# Mutating a minibinder against a BFN domain protein

The target is a BFN domain-containing protein from Desulfovibrionaceae, possibly a single domain of it: MVEMKVYGLALDEDTQVPVLVLKDLAGNTVLPIWIGAMEAMAISLALNGVSLPRPMTHDLLLSTLQALDARVVGVDVVSLQDGTYYAEIQVRQGDALRRVDCRPSDGIALALRAEAPISVHEDVLAQAATDSLQETGTGGTPVLTTEDADKWSDMLEKLNVEETKYKM

The starting binder is a 65-residue minibinder: HSEEVERRIRRLERMIRFDEGFIRLNKNYLERHGGGGEDAEDVRIYIEFLERKKEEAEEELRRLQ

In silico complex, binder last:
């Protein structure tokens, strides 16, 4: 497992689909994940510390876990199958550790609210990099390294990435 | 300008493009759902936040130019 941070959100200008951008702690690997508008809003609100007058779904999910004396320990992106990412929420309740299947967008929206670590399995990063090399930037999930610095700068410009406030 | 100021200008321009894009995305969401779904108020609050964030970035950009 590779620990990653939310680098920011971007908008794919061709498709108008939001993109969640993850980056490893060293800054060597970037993983973009295309997500839905509402999930992007949930992530953006958490990143910017914006409170709504009513709890939204991810706020409610965290409160429900807390009401059961359960904690979010982490969120892992565990597989990439046919262009779909699979993630799991790690939940601790007493001595029990449970894994709950989720979309990466939902798991990450929850992790941000719980201040829990986000990790990606090495096989996912390897598969995403392989798929990116075989795609022309449509339908694939590109993974870039520091060795591709010019491409990385070009990709970030095209994605209109909003960096997190920690980078400010 | 210095390189530091030029980097700040580029960052502000990216922030403005991001906010414009996400404002448009969320306004389109409201239109598709008739502006009346349970989440419409949340989306309107988010749009208002994005509009304020964009205005602040535009003001700072004007001061640097």
């Amino acid at each position: 497992m590779v620990e990653m941070k939310v680098y920011g959100l971007a908008l794919d200008e061709d498709t108008q689909v939001p993109v969640l951008v993850l980056k490893d702690l060293a800054g060597n690997t970037v993983l973009p994940i295309w997500i839905g508008a509402m999930e992007a809003m949930a992530i953006s609100l958490a990143l910017n510390g914006v409170s709504l007058p009513r709890p939204m779904t991810h706020d409610l999910l965290l409160s429900t876990l807390q009401a059961l004396d359960a904690r979010v320990v982490g969120v892992d992106v565990v597989s990439l199958q046919d262009g779909t990412y699979y993630a799991e929420i790690q939940v601790r309740q007493g001595d029990a550790l449970r894994r709950v299947d989720c979309r990466p967008s939902d798991g990450i929206a929850l992790a941000l609210r719980a201040e829990a670590p986000i990790s990606v399995h090495e096989d996912v990063l390897a598969q995403a990099a392989t798929d990116s090399l075989q795609e022309t930037g449509t339908g694939g999930t590109p993974v870039l390294t520091t060795e591709d610095a010019d491409k990385w700068s070009d990709m970030l410009e095209k994605l209109n990435v909003e960096e997190t406030k920690y980078k400010m | 300008h210095s390189e530091e100021v030029e980097r700040r200008i580029r960052r502000l321009e990216r922030m403005i493009r991001f906010d414009e894009g996400f404002i448009r995305l969320n306004k389109n969401y409201l239109e598709r759902h008739g502006g009346g779904g349970e989440d419409a108020e949340d989306v309107r609050i988010y749009i208002e936040f994005l509009e304020r964030k964009k205005e602040e970035a535009e003001e700072e950009l004007r001061r640097l130019q």

The binder's first helix lies against the target's Leu9, Ala10, Leu11, Pro18 and Ala37, near acidic Glu162 and Glu163. Its second helix covers target Met38, Met41, Ser44 and Leu45, reaching loop residues Val50, Leu52 and Pro53.

All structures and outcomes here come from computation, not experimental measurement. Each candidate is built on the baseline, the best design so far, and compared with it.

## Candidate 1

Q: Binder Arg10 has no steady target contact, while Tyr46 packs against target Met41, Ser44 and Leu45 and hydrogen-bonds to Ser44. What does R10Y/Y46P do?

A: The predicted loss is large, and no reliable pose emerges. Proline is the likelier cause, since it removes a well-packed ring and tends to break helices.

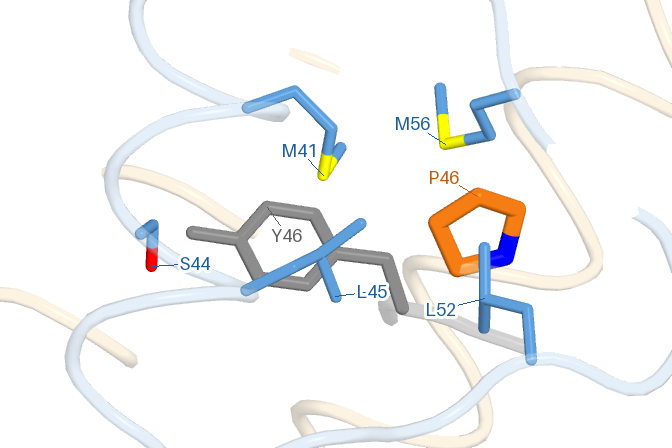
Y46P near Met41, Ser44 and Leu45, with the old side chain gray, the new one orange and target residues blue. In every panel, a dashed line is a polar contact in that particular model; a bond that most other predictions lack is treated as absent in the text.

## Candidate 2

Q: Binder Arg11 forms a salt bridge with target Glu163, while Arg10 has no lasting partner. How does R10Y/R11S fare?

A: The score is essentially unchanged. Neither new residue holds a contact, so the bridge seems dispensable. Tolerance of Tyr10 also points to proline in candidate 1.

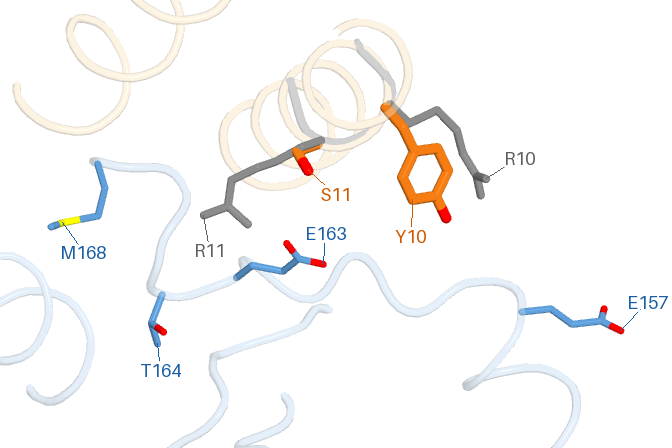
R10Y/R11S near target Glu157, Glu163 and Thr164.

## Candidate 3

Q: Binder Asn26 only grazes target Met41. What follows from N26Y?

A: The modelled interface improves, making this the baseline. Tyr26 packs against target Ala37 and Met41 and hydrogen-bonds to their backbone, probably filling space that asparagine cannot. The pose shifts: binder Phe18 moves to target Val143 and Leu144, Arg14 bonds to target Ser153, and Arg11 loses its salt bridge.

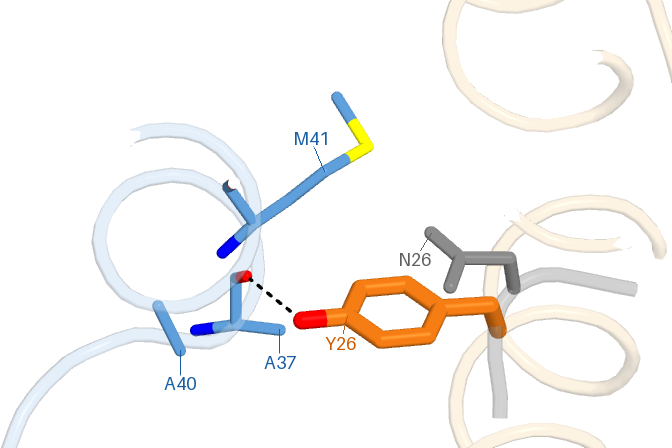
N26Y beside target Ala37, Ala40 and Met41.

## Candidate 4

Q: Binder Tyr26 rests on target Ala37 and Met41, and Phe49 on target Asn48 and Val50. What about Y26N/F49R?

A: It is far inferior by the score. Asn26 hardly reaches Met41, and Arg49 keeps only Val50. Undoing the tyrosine's gain probably contributes, though the arginine's share is unknown.

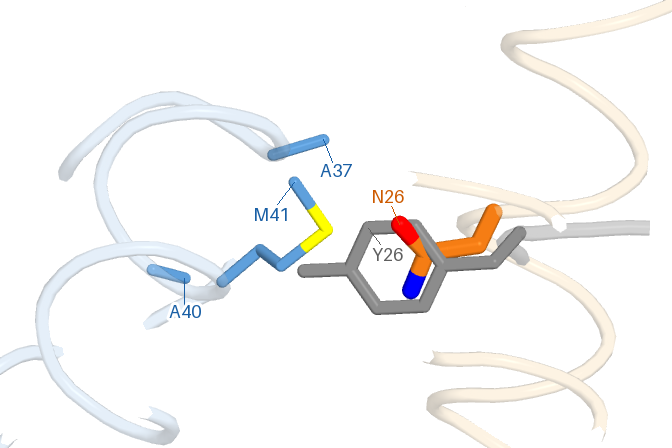
Y26N beside target Ala37, Ala40 and Met41.

## Candidate 5

Q: Binder Phe18 lies on target Pro142, Val143 and Leu144, and Val43 on target Met38 and Met41. What comes of F18Y/V43R?

A: The modelled interface deteriorates sharply. In a shifted pose, Tyr18 meets target Ala10, while Arg43 still touches both methionines. A long, charged side chain may suit that nonpolar patch poorly.

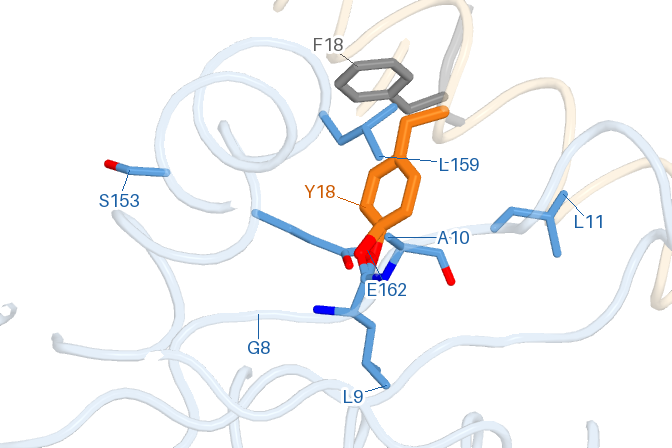
F18Y near target Leu9, Ala10 and Leu11.

## Candidate 6

Q: What does F18Y alone do, replacing the binder ring that lies on target Pro142, Val143 and Leu144?

A: The prediction stays level, although Tyr18 has no steady contact. That packing appears to matter little, which implicates V43R in the previous loss.

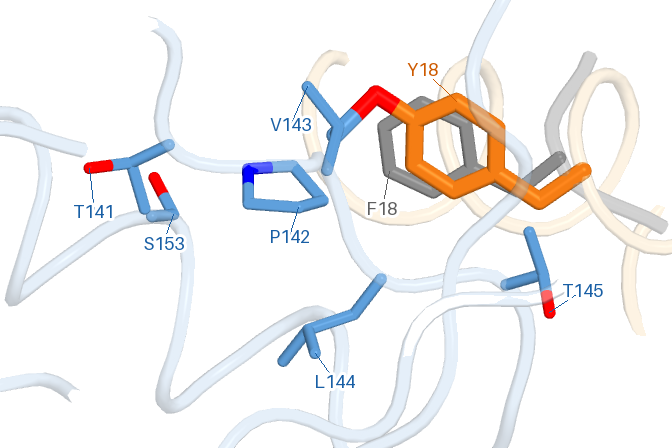
F18Y near target Pro142, Val143 and Leu144.

## Candidate 7

Q: Binder Asp19 brushes target Leu144, and Asp39 packs against target Met38. How does D19H/D39Q compare?

A: It brings a predicted gain and becomes the baseline. The pose shifts, with Gln39 still on Met38 and His19 lacking a steady partner. Shedding negative charge may help against this acidic target, especially as Asp19 started near target Glu162, but neither mutation is tested alone.

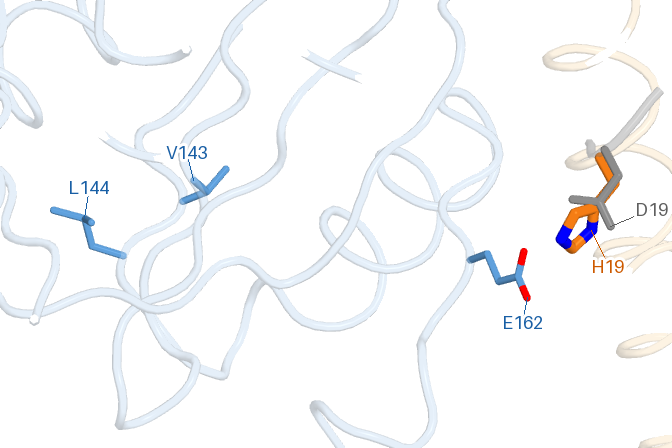
D19H near target Val143, Leu144 and Glu162.

## Candidate 8

Q: Binder Arg11 now just skims target Glu163, and Gln39 sits on target Met38. What is the effect of R11H/Q39R?

A: The score holds steady, so the baseline stays. His11 grazes target Lys165, and Arg39 keeps the Met38 contact, perhaps because its carbon stem packs much as glutamine's does.

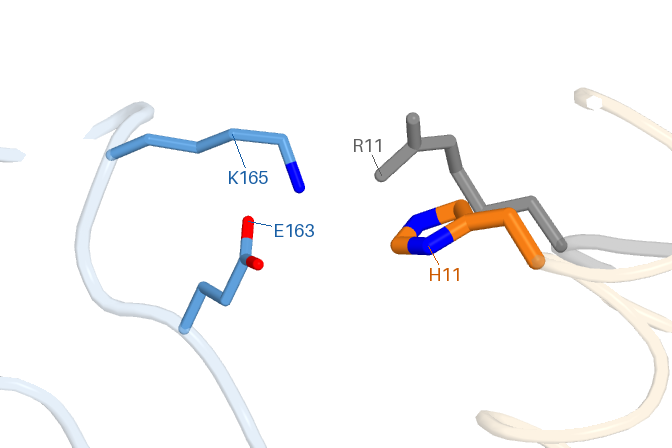
R11H near target Glu163 and Lys165.

## Candidate 9

Q: Binder Arg24 lightly touches target Gln16, and Ile45 packs against target Leu52 and Pro53. Where does R24E/I45M land?

A: It lands about level with the baseline. Glu24 has no steady contact, while Met45 covers the same loop residues, suggesting that either hydrophobic side chain serves.

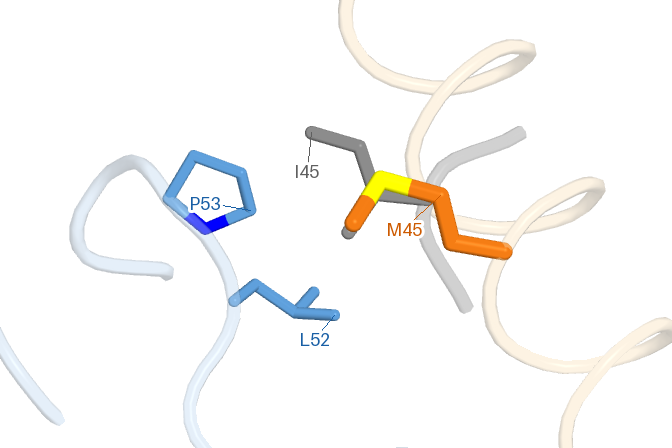
I45M against target Leu52 and Pro53.

## Candidate 10

Q: Binder Glu55 has no steady target contact. What happens with the charge reversal E55R?

A: There is no appreciable predicted change. Arg55 also finds no partner, and is probably too distant for its charge to matter.

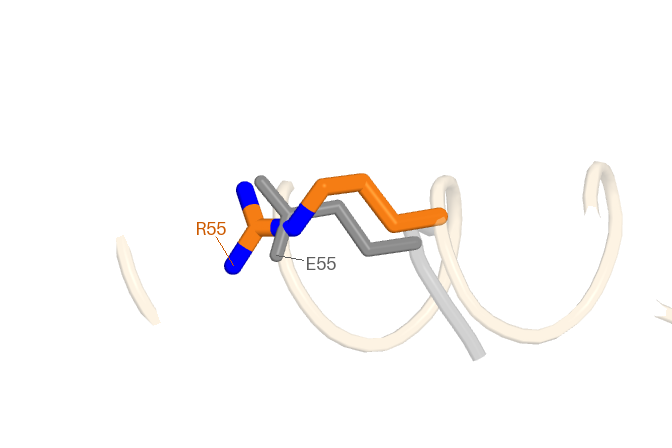
E55R, with no target residue close enough to draw.

## Candidate 11

Q: Binder Tyr26 packs and hydrogen-bonds at target Ala37 and Met41, while Gln39 meets target Met38. What does Y26K/Q39D yield?

A: A large predicted loss results. Lys26 touches Met41 but lacks the Ala37 packing and backbone bonds, and Asp39 scarcely reaches Met38. Both the missing ring and the restored negative charge may contribute.

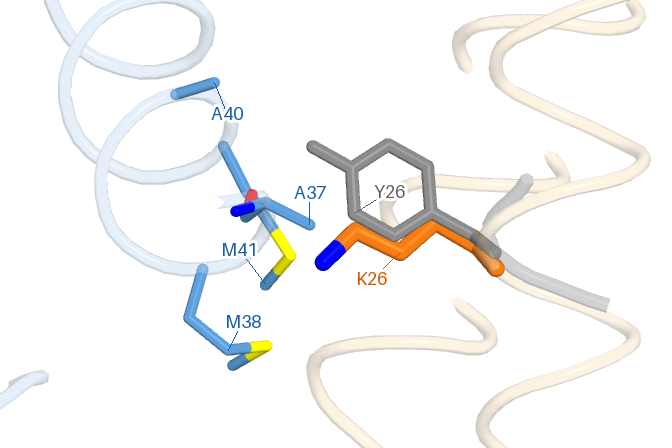
Y26K near target Ala37, Met38 and Met41.

## Candidate 12

Q: Binder Arg24 makes only glancing contact with target Gln16. How does R24L perform?

A: It roughly ties with the baseline. Leu24 holds no contact, consistent with a peripheral position. In the shifted pose, binder Arg14 gains a salt bridge to target Glu157 without evident benefit.

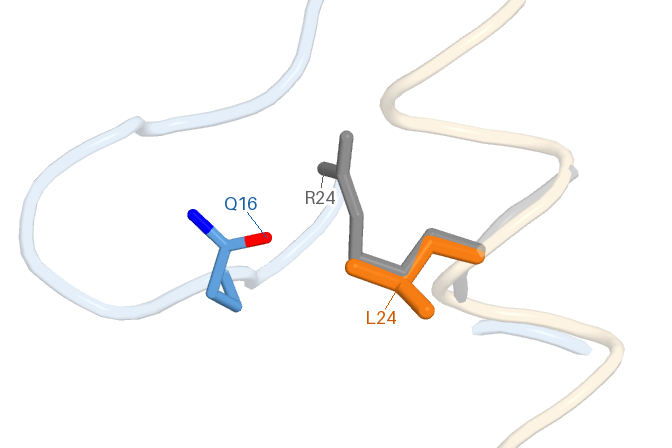
R24L near target Gln16.

## Candidate 13

Q: Binder Phe18 now only brushes target Leu9, Ala10 and Asn160, and Glu41 has no steady partner. What does F18L/E41R bring?

A: This candidate is superior by the score and becomes the baseline. The pose adjusts, with Leu18 packing against target Ala10 and Asn160, and Arg41 against target Pro53. Leucine may fit more snugly, while arginine adds reach and replaces a negative charge; their contributions cannot be separated.

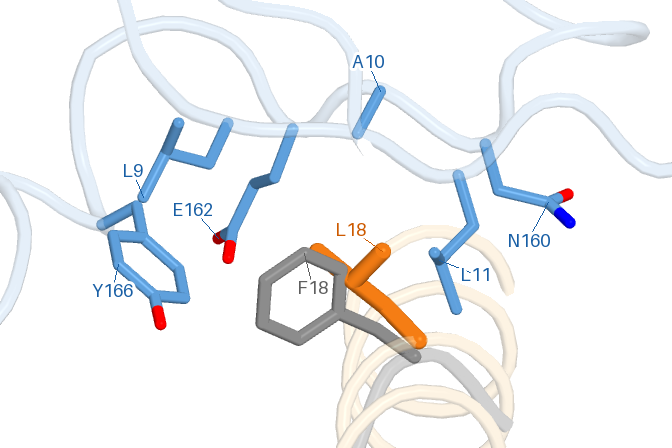
F18L near target Leu9, Ala10 and Asn160.

## Candidate 14

Q: Binder Phe22 covers target Leu9, Ala10, Leu11 and Pro18, and Tyr26 engages target Ala37 and Met41. What follows F22W/Y26A?

A: The modelled interface deteriorates markedly. Trp22 keeps the old contacts and adds target Ala40, but Ala26 loses hold of the target. Removing tyrosine is the likelier cause, though tryptophan is not tested alone.

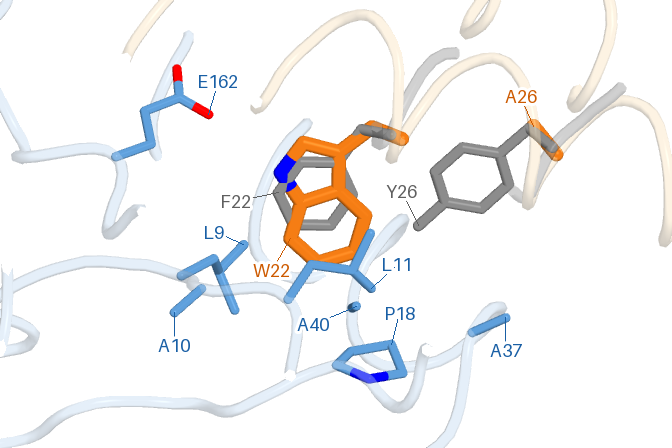
F22W/Y26A near target Leu11, Pro18, Ala37 and Ala40.

## Candidate 15

Q: Binder Leu25 sits on target Pro18 and Ala37, and Val43 on target Met38 and Met41. How does L25Y/V43T turn out?

A: The result is a predicted loss. Tyr25 adds target Leu11 to its contacts, but Thr43 only skims the methionines. Polarity at position 43 may cost packing, or the larger Tyr25 may fit less comfortably.

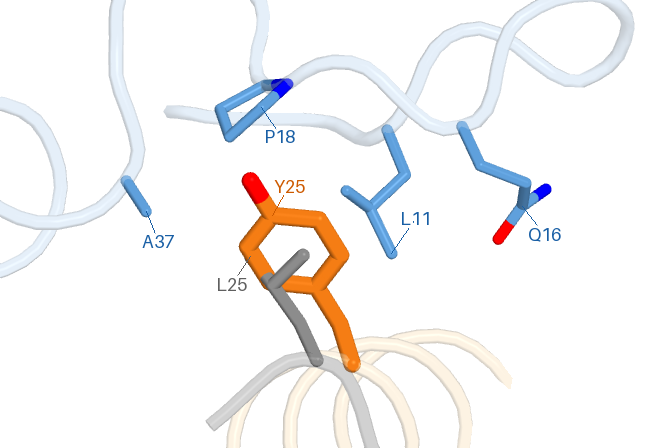
L25Y near target Leu11, Pro18 and Ala37.

## Candidate 16

Q: Binder Arg11 is at the edge of contact with target Glu163. What does R11N do?

A: The prediction is effectively the same. Asn11 has no steady contact, and as with serine and histidine, this position seems to contribute little.

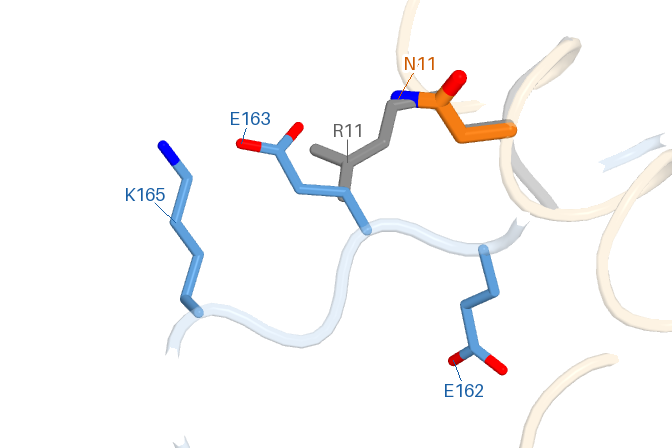
R11N near target Glu162, Glu163 and Lys165.

## What the target wants

The best design is candidate 13, carrying F18L/D19H/N26Y/D39Q/E41R: HSEEVERRIRRLERMIRLHEGFIRLYKNYLERHGGGGEQARDVRIYIEFLERKKEEAEEELRRLQ

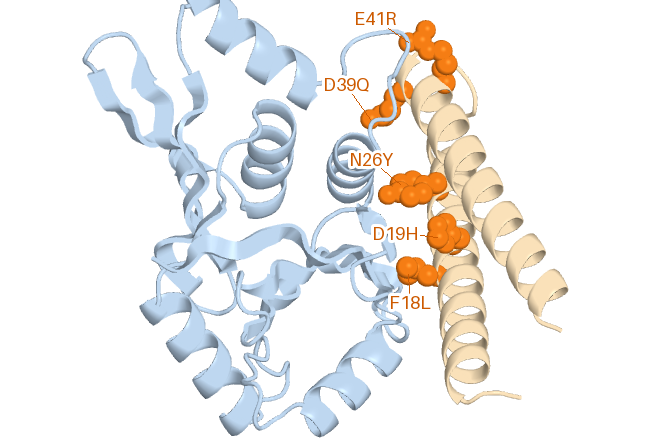
The final complex, with the target pale blue, the binder pale orange and side chains that differ from the start as orange spheres.

This design is far superior to the start by the score, and its interface is confidently predicted.

The predictions favor a largely hydrophobic binding face. The clearest preference is tyrosine at binder position 26, packing against target Ala37 and Met41 and bonding to their backbone. Every candidate that replaces it suffers a large predicted loss, though always alongside another mutation.

On the first helix, Phe22 and Leu25 cover the target patch around Pro18, Tyr29 meets target Met38, and Leu18 and His19 reach target Asn160 and Tyr166, respectively. On the second, the models favor small, nonpolar Val43 on the target's methionines and aromatic Tyr46 at target Ser44 and Leu45. Phe49 and a hydrophobic residue at 45 cover the target loop from Val50 to Pro53.

The favored designs also replace acidic residues at binder positions 19, 39 and 41, while positions 10, 11, 24 and 55 tolerate the changes tried. The predictions argue against proline within the second helix, charged or polar residues at 43, and giving up Tyr26 for extra contacts elsewhere.